# Designing a minibinder for a bacterial transcriptional repressor

The target is a bacterial transcriptional repressor, or possibly one domain of it.

Target sequence: MNDVDRIIQHAEQHCKAHGARLTAKRKQVLTGLIQSNKALSAYELMDFCKEKYGESMPAMSVYRILEFLEEEHLVHKLNLASKYVACAHISCDHAHDVPQFLICRQCSKVKEISIKLSTVAELQASVEEAGYKLISPQLEMNCLCEECIAQAA

The starting binder is an 80-residue minibinder: STEEEIARLKARYNAEYQVLDNKLLRVKARMKRASSEEEYAELKAEKRRLWREYDKADDRHERQLAALRERLAREQAAQQ

Structure prediction before any mutation:
Amino acid sequence: MNDVDRIIQHAEQHCKAHGARLTAKRKQVLTGLIQSNKALSAYELMDFCKEKYGESMPAMSVYRILEFLEEEHLVHKLNLASKYVACAHISCDHAHDVPQFLICRQCSKVKEISIKLSTVAELQASVEEAGYKLISPQLEMNCLCEECIAQAA
Amino acid sequence: STEEEIARLKARYNAEYQVLDNKLLRVKARMKRASSEEEYAELKAEKRRLWREYDKADDRHERQLAALRERLAREQAAQQ
Repeated sequence: MNDVDRIIQHAEQHCKAHGARLTAKRKQVLTGLIQSNKALSAYELMDFCKEKYGESMPAMSVYRILEFLEEEHLVHKLNLASKYVACAHISCDHAHDVPQFLICRQCSKVKEISIKLSTVAELQASVEEAGYKLISPQLEMNCLCEECIAQAA
Repeated sequence: STEEEIARLKARYNAEYQVLDNKLLRVKARMKRASSEEEYAELKAEKRRLWREYDKADDRHERQLAALRERLAREQAAQQ
């Protein structure tokens, strides 16, 4: 059993524990995000499912599946890009990390990192000093990945 | 033809999904405006119930589609 299959099985157990079900189509979409290791749009996921599974899904079906996966904390939506990534912690049951996303502007590779609680608290304090209330501390950071840095050198 | 039956099946399920999608949008809009934890929890339970309705529709759709695809494959093999 490969790593993608292990992650999908854990996601299925996670959904079952919440009284939900990871259906075959939901597994297909989640597989596309896990295998790509990139931020994908709903349309890119439609193409993946058609190529890999022969499934011609309407765009609304893919958006509905992505909403389910987001609700179950299996994917994250990147609001600025209108794209989605698989959660890096699907195999973990602790769920209080604030996701911070490093997005490579050249190859679209995405890496999720954890940031210290003290750093998050400092960010919240700075926002409050500015007179704003921080509603969502999720950051999407434009970066270059290690491979793209090496190519630029 | 079996291909025409598949197309009609997909159209019926798309219509069923549209009804569920509209219900989901209304529940989500109400959750955004919920004034108490109790109201929010009730709406969250309603959303969870809608997801179970999607599950039932998906199961029916997959069974019926699989049966039609199997029939189409048999018809195509018989015409070689």

The site comprises the target's helical residues H18, K25, R26, M60, S61, R64, E67, F68, E71 and E72, and loop residues G19, A20, R21 and T23. Two binder helices face it. All structures and binding changes here are computed predictions, not observations.

Each step makes replacements in the template, the best design so far, and is compared with it.

## Step 1

Problem: Does E62D make this a better binder?

Solution: No, it is predicted to be no different. The shorter acid on helix 2 keeps the salt bridge with target K25, and binder R48 gains a hydrogen bond to the target's H18 backbone. The template stays.

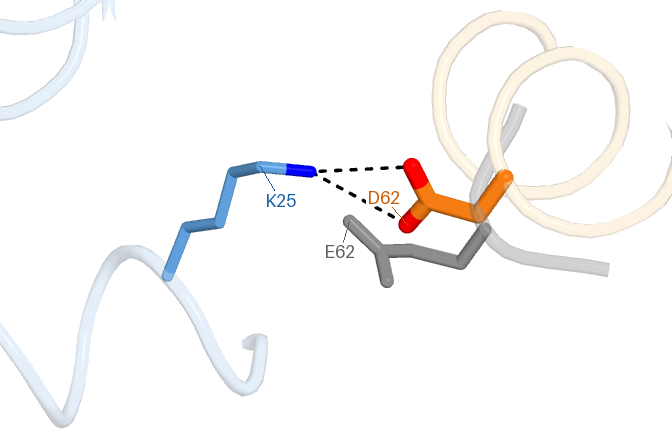
E62D beside K25, with the old side chain gray, the new one orange and the target blue. In every panel, a dashed line is a polar contact in that particular model; the discussion ignores those that don't recur across predictions.

## Step 2

Problem: Would the binder bind better or worse after K28Y and W51V?

Solution: Worse, the model suggests, with no reliable pose. In the template, K28 on helix 1 pairs with target E67, while W51 on helix 2 lies against target R64, E67 and F68. Losing either the charge or the broad ring could be responsible.

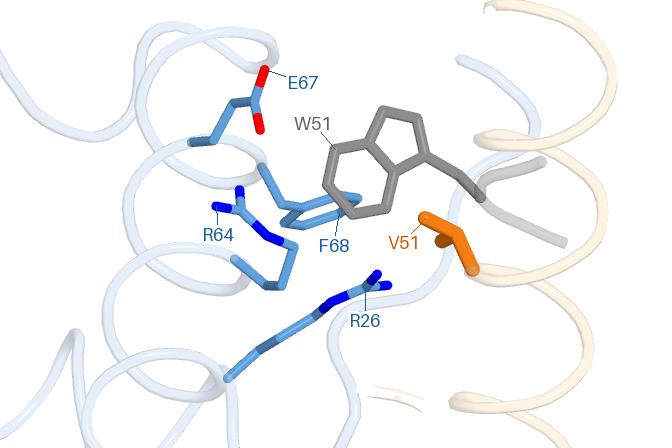
W51V with target R26, R64, E67 and F68.

## Step 3

Problem: Does the variant with R48Y and E62D bind more tightly or more loosely than the template?

Solution: More tightly, by prediction. On helix 2, R48's salt bridge to target E72 gives way to a tyrosine that hydrogen-bonds to E72 and nestles against H18, A20 and E72. Binder D62 still pairs with target K25, now joined by D58. Since E62D alone is neutral, the ring probably supplies the gain. Both replacements enter the template.

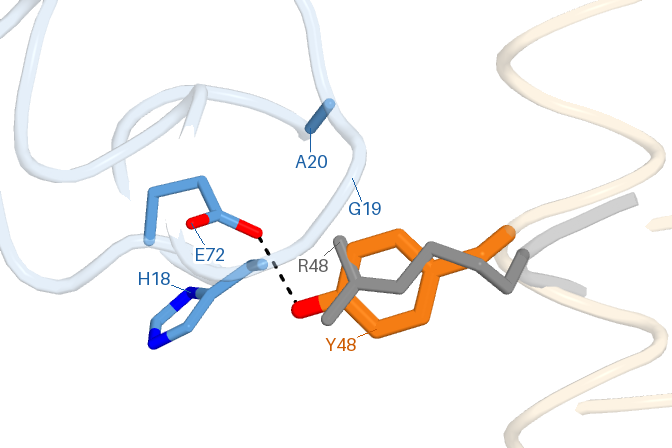
R48Y with target H18, G19, A20 and E72.

## Step 4

Problem: Briefly, what do Y17Q and D58W do to binding?

Solution: They greatly impair it in the model, leaving the pose uncertain. Helix 1 loses the ring resting on target R64, and helix 2 trades an acid paired with target K25 for a bulky, neutral group. This step cannot separate their effects.

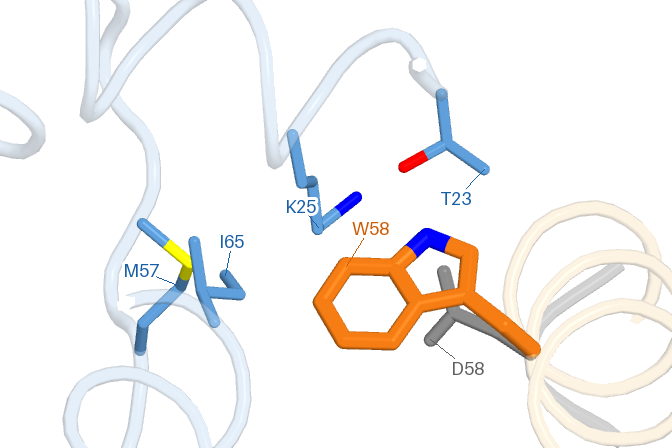
D58W with target T23, K25, M57 and I65.

## Step 5

Problem: Does Y17Q alone make a better binder?

Solution: No, a worse one is predicted. Glutamine hydrogen-bonds to target R64 instead of packing against it, apparently a poor trade. Binder K44 gains a salt bridge to target E71, but K28 and W51 lose their polar links to it, and D58 releases target K25. The milder decline suggests D58W adds harm in step 4.

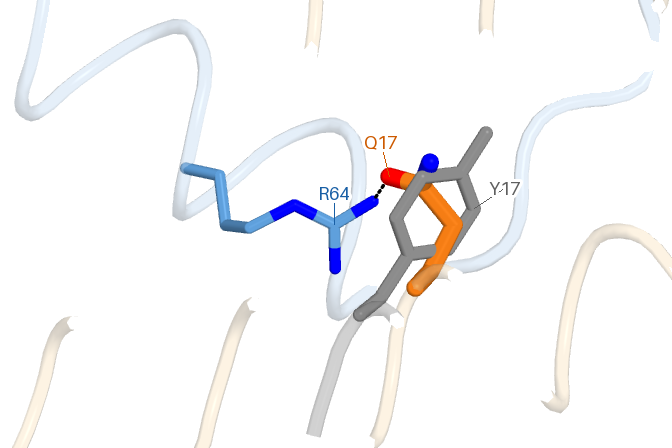
Y17Q beside target R64.

## Step 6

Problem: Would binding be better or worse after K28M and D59R?

Solution: Far worse, computationally, with no dependable pose. Methionine cannot keep K28's salt bridges to target E67 and E71. On helix 2, D59R puts a positive charge where an acid pairs with target R21. Either could explain the decline.

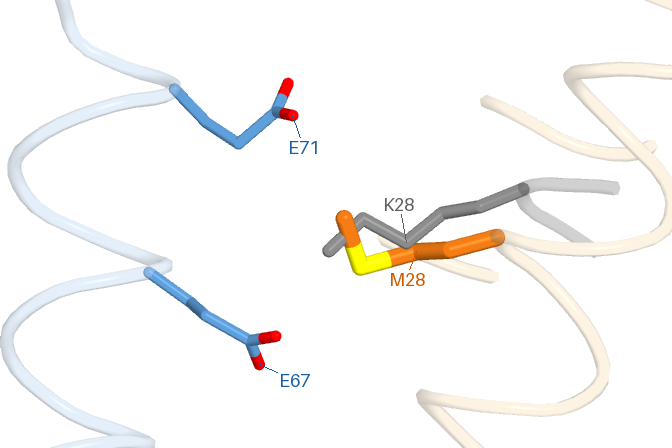
K28M with target E67 and E71.

## Step 7

Problem: Does the variant with R52Y and D62E bind more tightly or more loosely?

Solution: Much more loosely, the model predicts, and its placement is uncertain. In the template, R52 on helix 2 only grazes target G19, and D62 pairs with target K25. Both acids work at 62 in step 1, so suspicion falls on a tyrosine crowding the loop, though it is not tested alone.

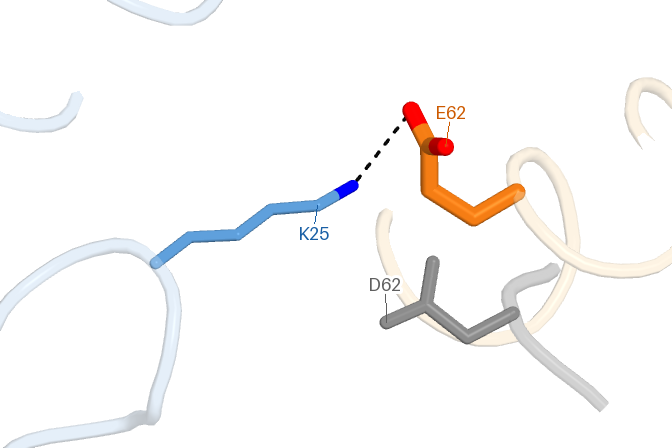
D62E beside target K25.

## Step 8

Problem: Briefly, Y54E and binding?

Solution: Predicted binding is severely impaired, and no trustworthy pose emerges. Y54 on helix 2 leans against target R64. An acid might seem a natural partner for arginine, but this position apparently needs something tyrosine offers, perhaps its broad surface.

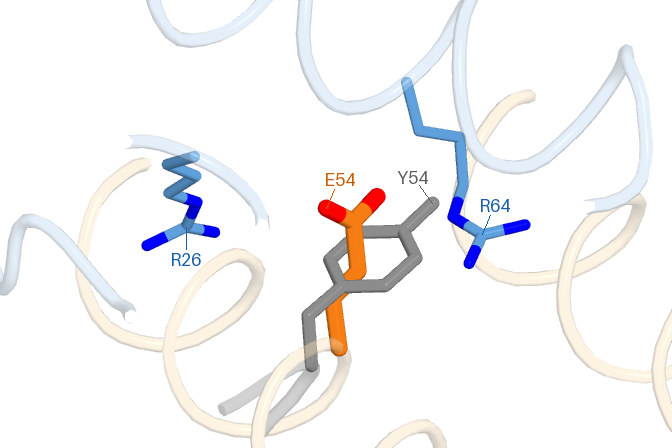
Y54E with target R26 and R64.

## Step 9

Problem: Do K28R and D55E make a better binder?

Solution: No, a far worse one is expected, with an unresolved pose. The template's K28 pairs with target E67 and E71, and D55 on helix 2 with target R26. Both replacements keep the charge but lengthen the side chain, so fit probably matters at one or both positions.

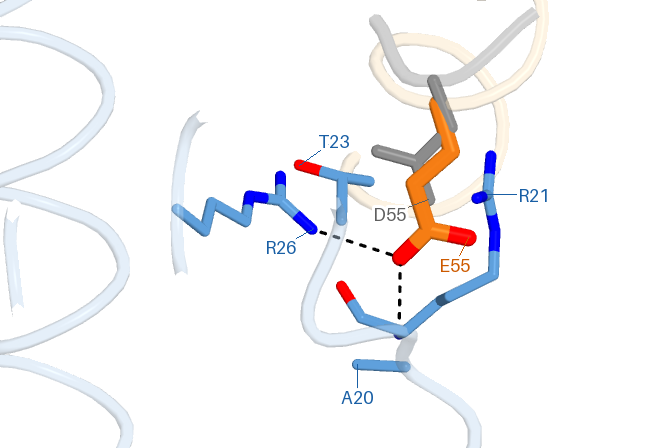
D55E with target A20, R21, T23 and R26.

## Step 10

Problem: Would the binder bind better or worse after N14E?

Solution: Better, according to the model. N14 on helix 1 has no lasting target contact, whereas the longer, negative glutamate forms a salt bridge with target R64. That added pairing plausibly explains the gain, and E14 joins the template.

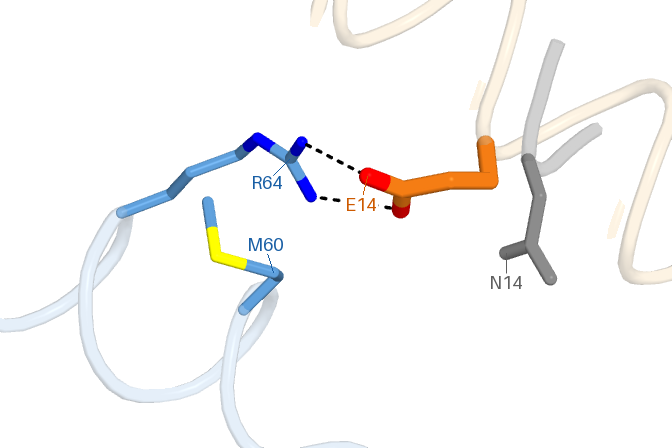
N14E with target M60 and R64.

## Step 11

Problem: Does the variant with D21S and Y54F bind more tightly or more loosely?

Solution: Far more loosely, by prediction. On helix 1, serine still touches target R64, but a hydrogen bond replaces D21's salt bridge. F54, lacking tyrosine's hydroxyl, leaves R64 and just brushes target R26. Binder E14 also loses its bridge. The grip on R64 seems to unravel, though neither replacement can be singled out.

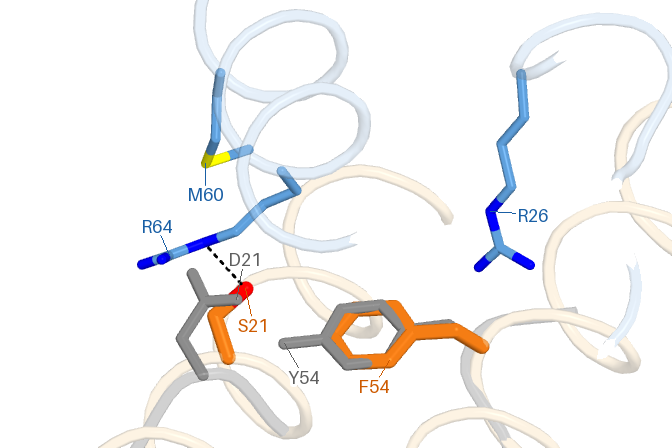
D21S and Y54F with target R26, M60 and R64.

## Step 12

Problem: Briefly, how does E14I affect binding?

Solution: It sharply impairs modelled binding. Isoleucine loses the salt bridge to target R64 and makes no lasting contact. New packing by binder K28 and K47 against target E67 and E71, respectively, does not compensate. Together with step 10, this suggests the charge at 14 matters.

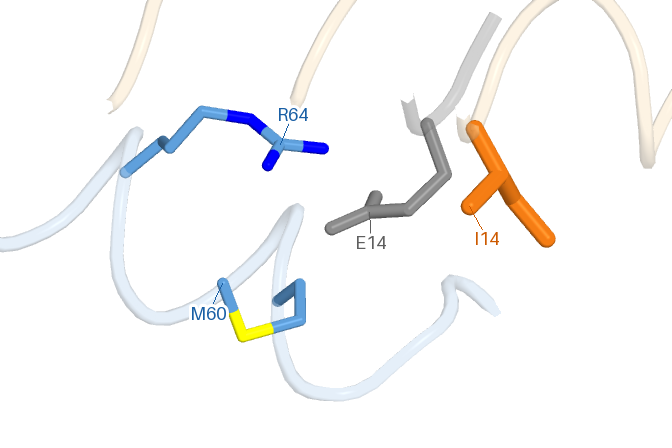
E14I with target M60 and R64.

## Step 13

Problem: Do Y17M and L50V make a better binder?

Solution: Yes, they are predicted to. Methionine rests against target R64 as tyrosine does, and its flexible, nonpolar chain may suit arginine's hydrocarbon stem. Position 50 on helix 2 makes no lasting target contact either way. The contacts do not reveal which replacement helps, and both enter the template.

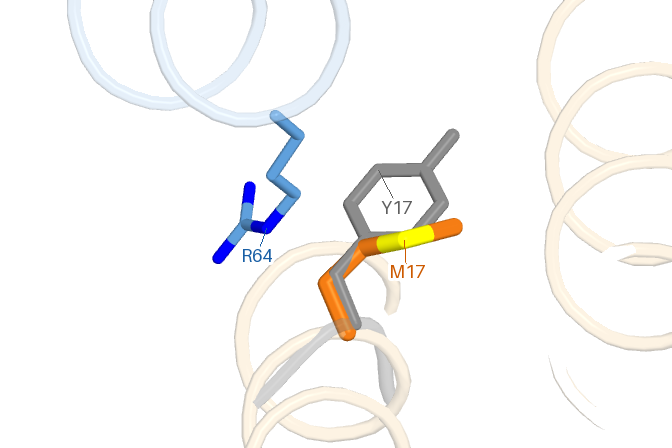
Y17M beside target R64.

## Step 14

Problem: Would binding be better or worse after K47R and Q64E?

Solution: Worse, the prediction says. On helix 2, arginine keeps K47's salt bridge to target E71 and adds packing, while binder position 64 stays out of steady contact. However, binder K28 stops packing against E71, and D55 loses a bridge to target R21. These losses may outweigh the gain, so the template stays.

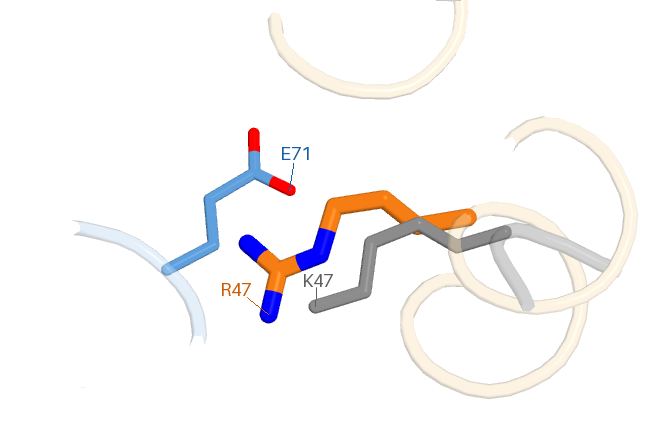
K47R beside target E71.

## Step 15

Problem: Does the variant with K32R and R52H bind more tightly or more loosely?

Solution: Neither; it is expected to bind about as well. Position 32 on helix 1 makes no lasting contact either way, and histidine drops R52's hydrogen bond to the target's G19 backbone. Binder K47 gains packing against target E71, while D55 releases target R21. The template stays.

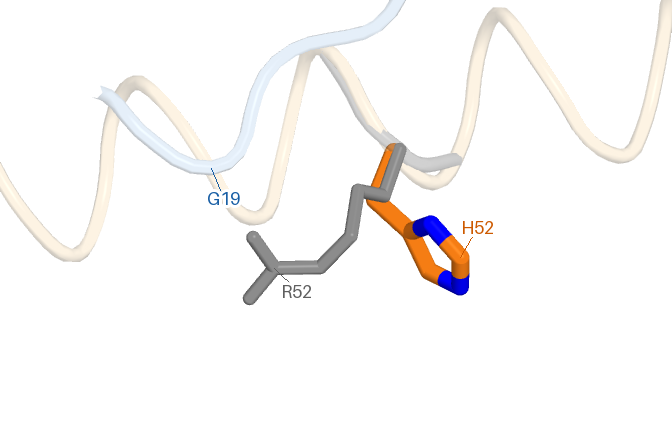
R52H beside target G19, from the variant with K32R.

## Step 16

Problem: Briefly, L25F and R52H and binding?

Solution: No real effect is predicted. Binder position 25 on helix 1 has no steady contact with either side chain. The hydrogen bond to target G19 disappears again, suggesting it is dispensable. Neither replacement is kept.

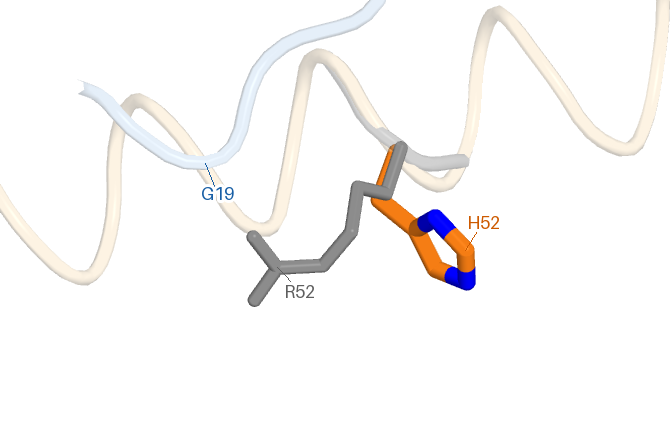
R52H beside target G19, from the variant with L25F.

## What this target wants

The best design comes from step 13 and carries N14E, Y17M, R48Y, L50V and E62D. It is predicted to bind far better than the start, with a confidently modelled interface.

Final sequence: STEEEIARLKARYEAEMQVLDNKLLRVKARMKRASSEEEYAELKAEKYRVWREYDKADDRHDRQLAALRERLAREQAAQQ

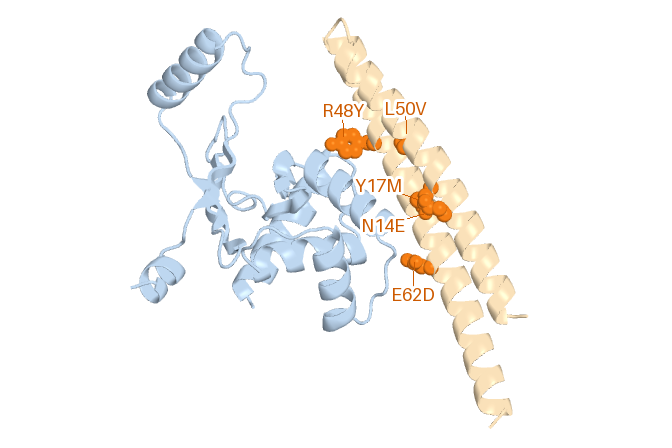
The final complex, with the target pale blue, the binder pale orange and side chains that differ from the start as orange spheres.

The predictions favor surrounding target R64 with acids at binder positions 14 and 21, methionine at 17 and tyrosine at 54. They also favor tyrosine at 48, against target H18, A20 and E72, and retaining W51 against target E67, F68 and E71.

Elsewhere, they favor matched charges: binder lysines 28 and 47 facing the target's E67 and E71 patch, and aspartates 55, 59 and 62 facing its R21, R26 and K25 patch. Binder positions 25 and 32 appear tolerant, as does histidine at 52.

The predictions argue against isoleucine at 14, glutamine at 17 and glutamate at 54. Less certainly, since these come from paired replacements, they discourage bulky aromatics at 52 or 58, shrinking W51, and removing, reversing or lengthening the charged side chains that form salt bridges.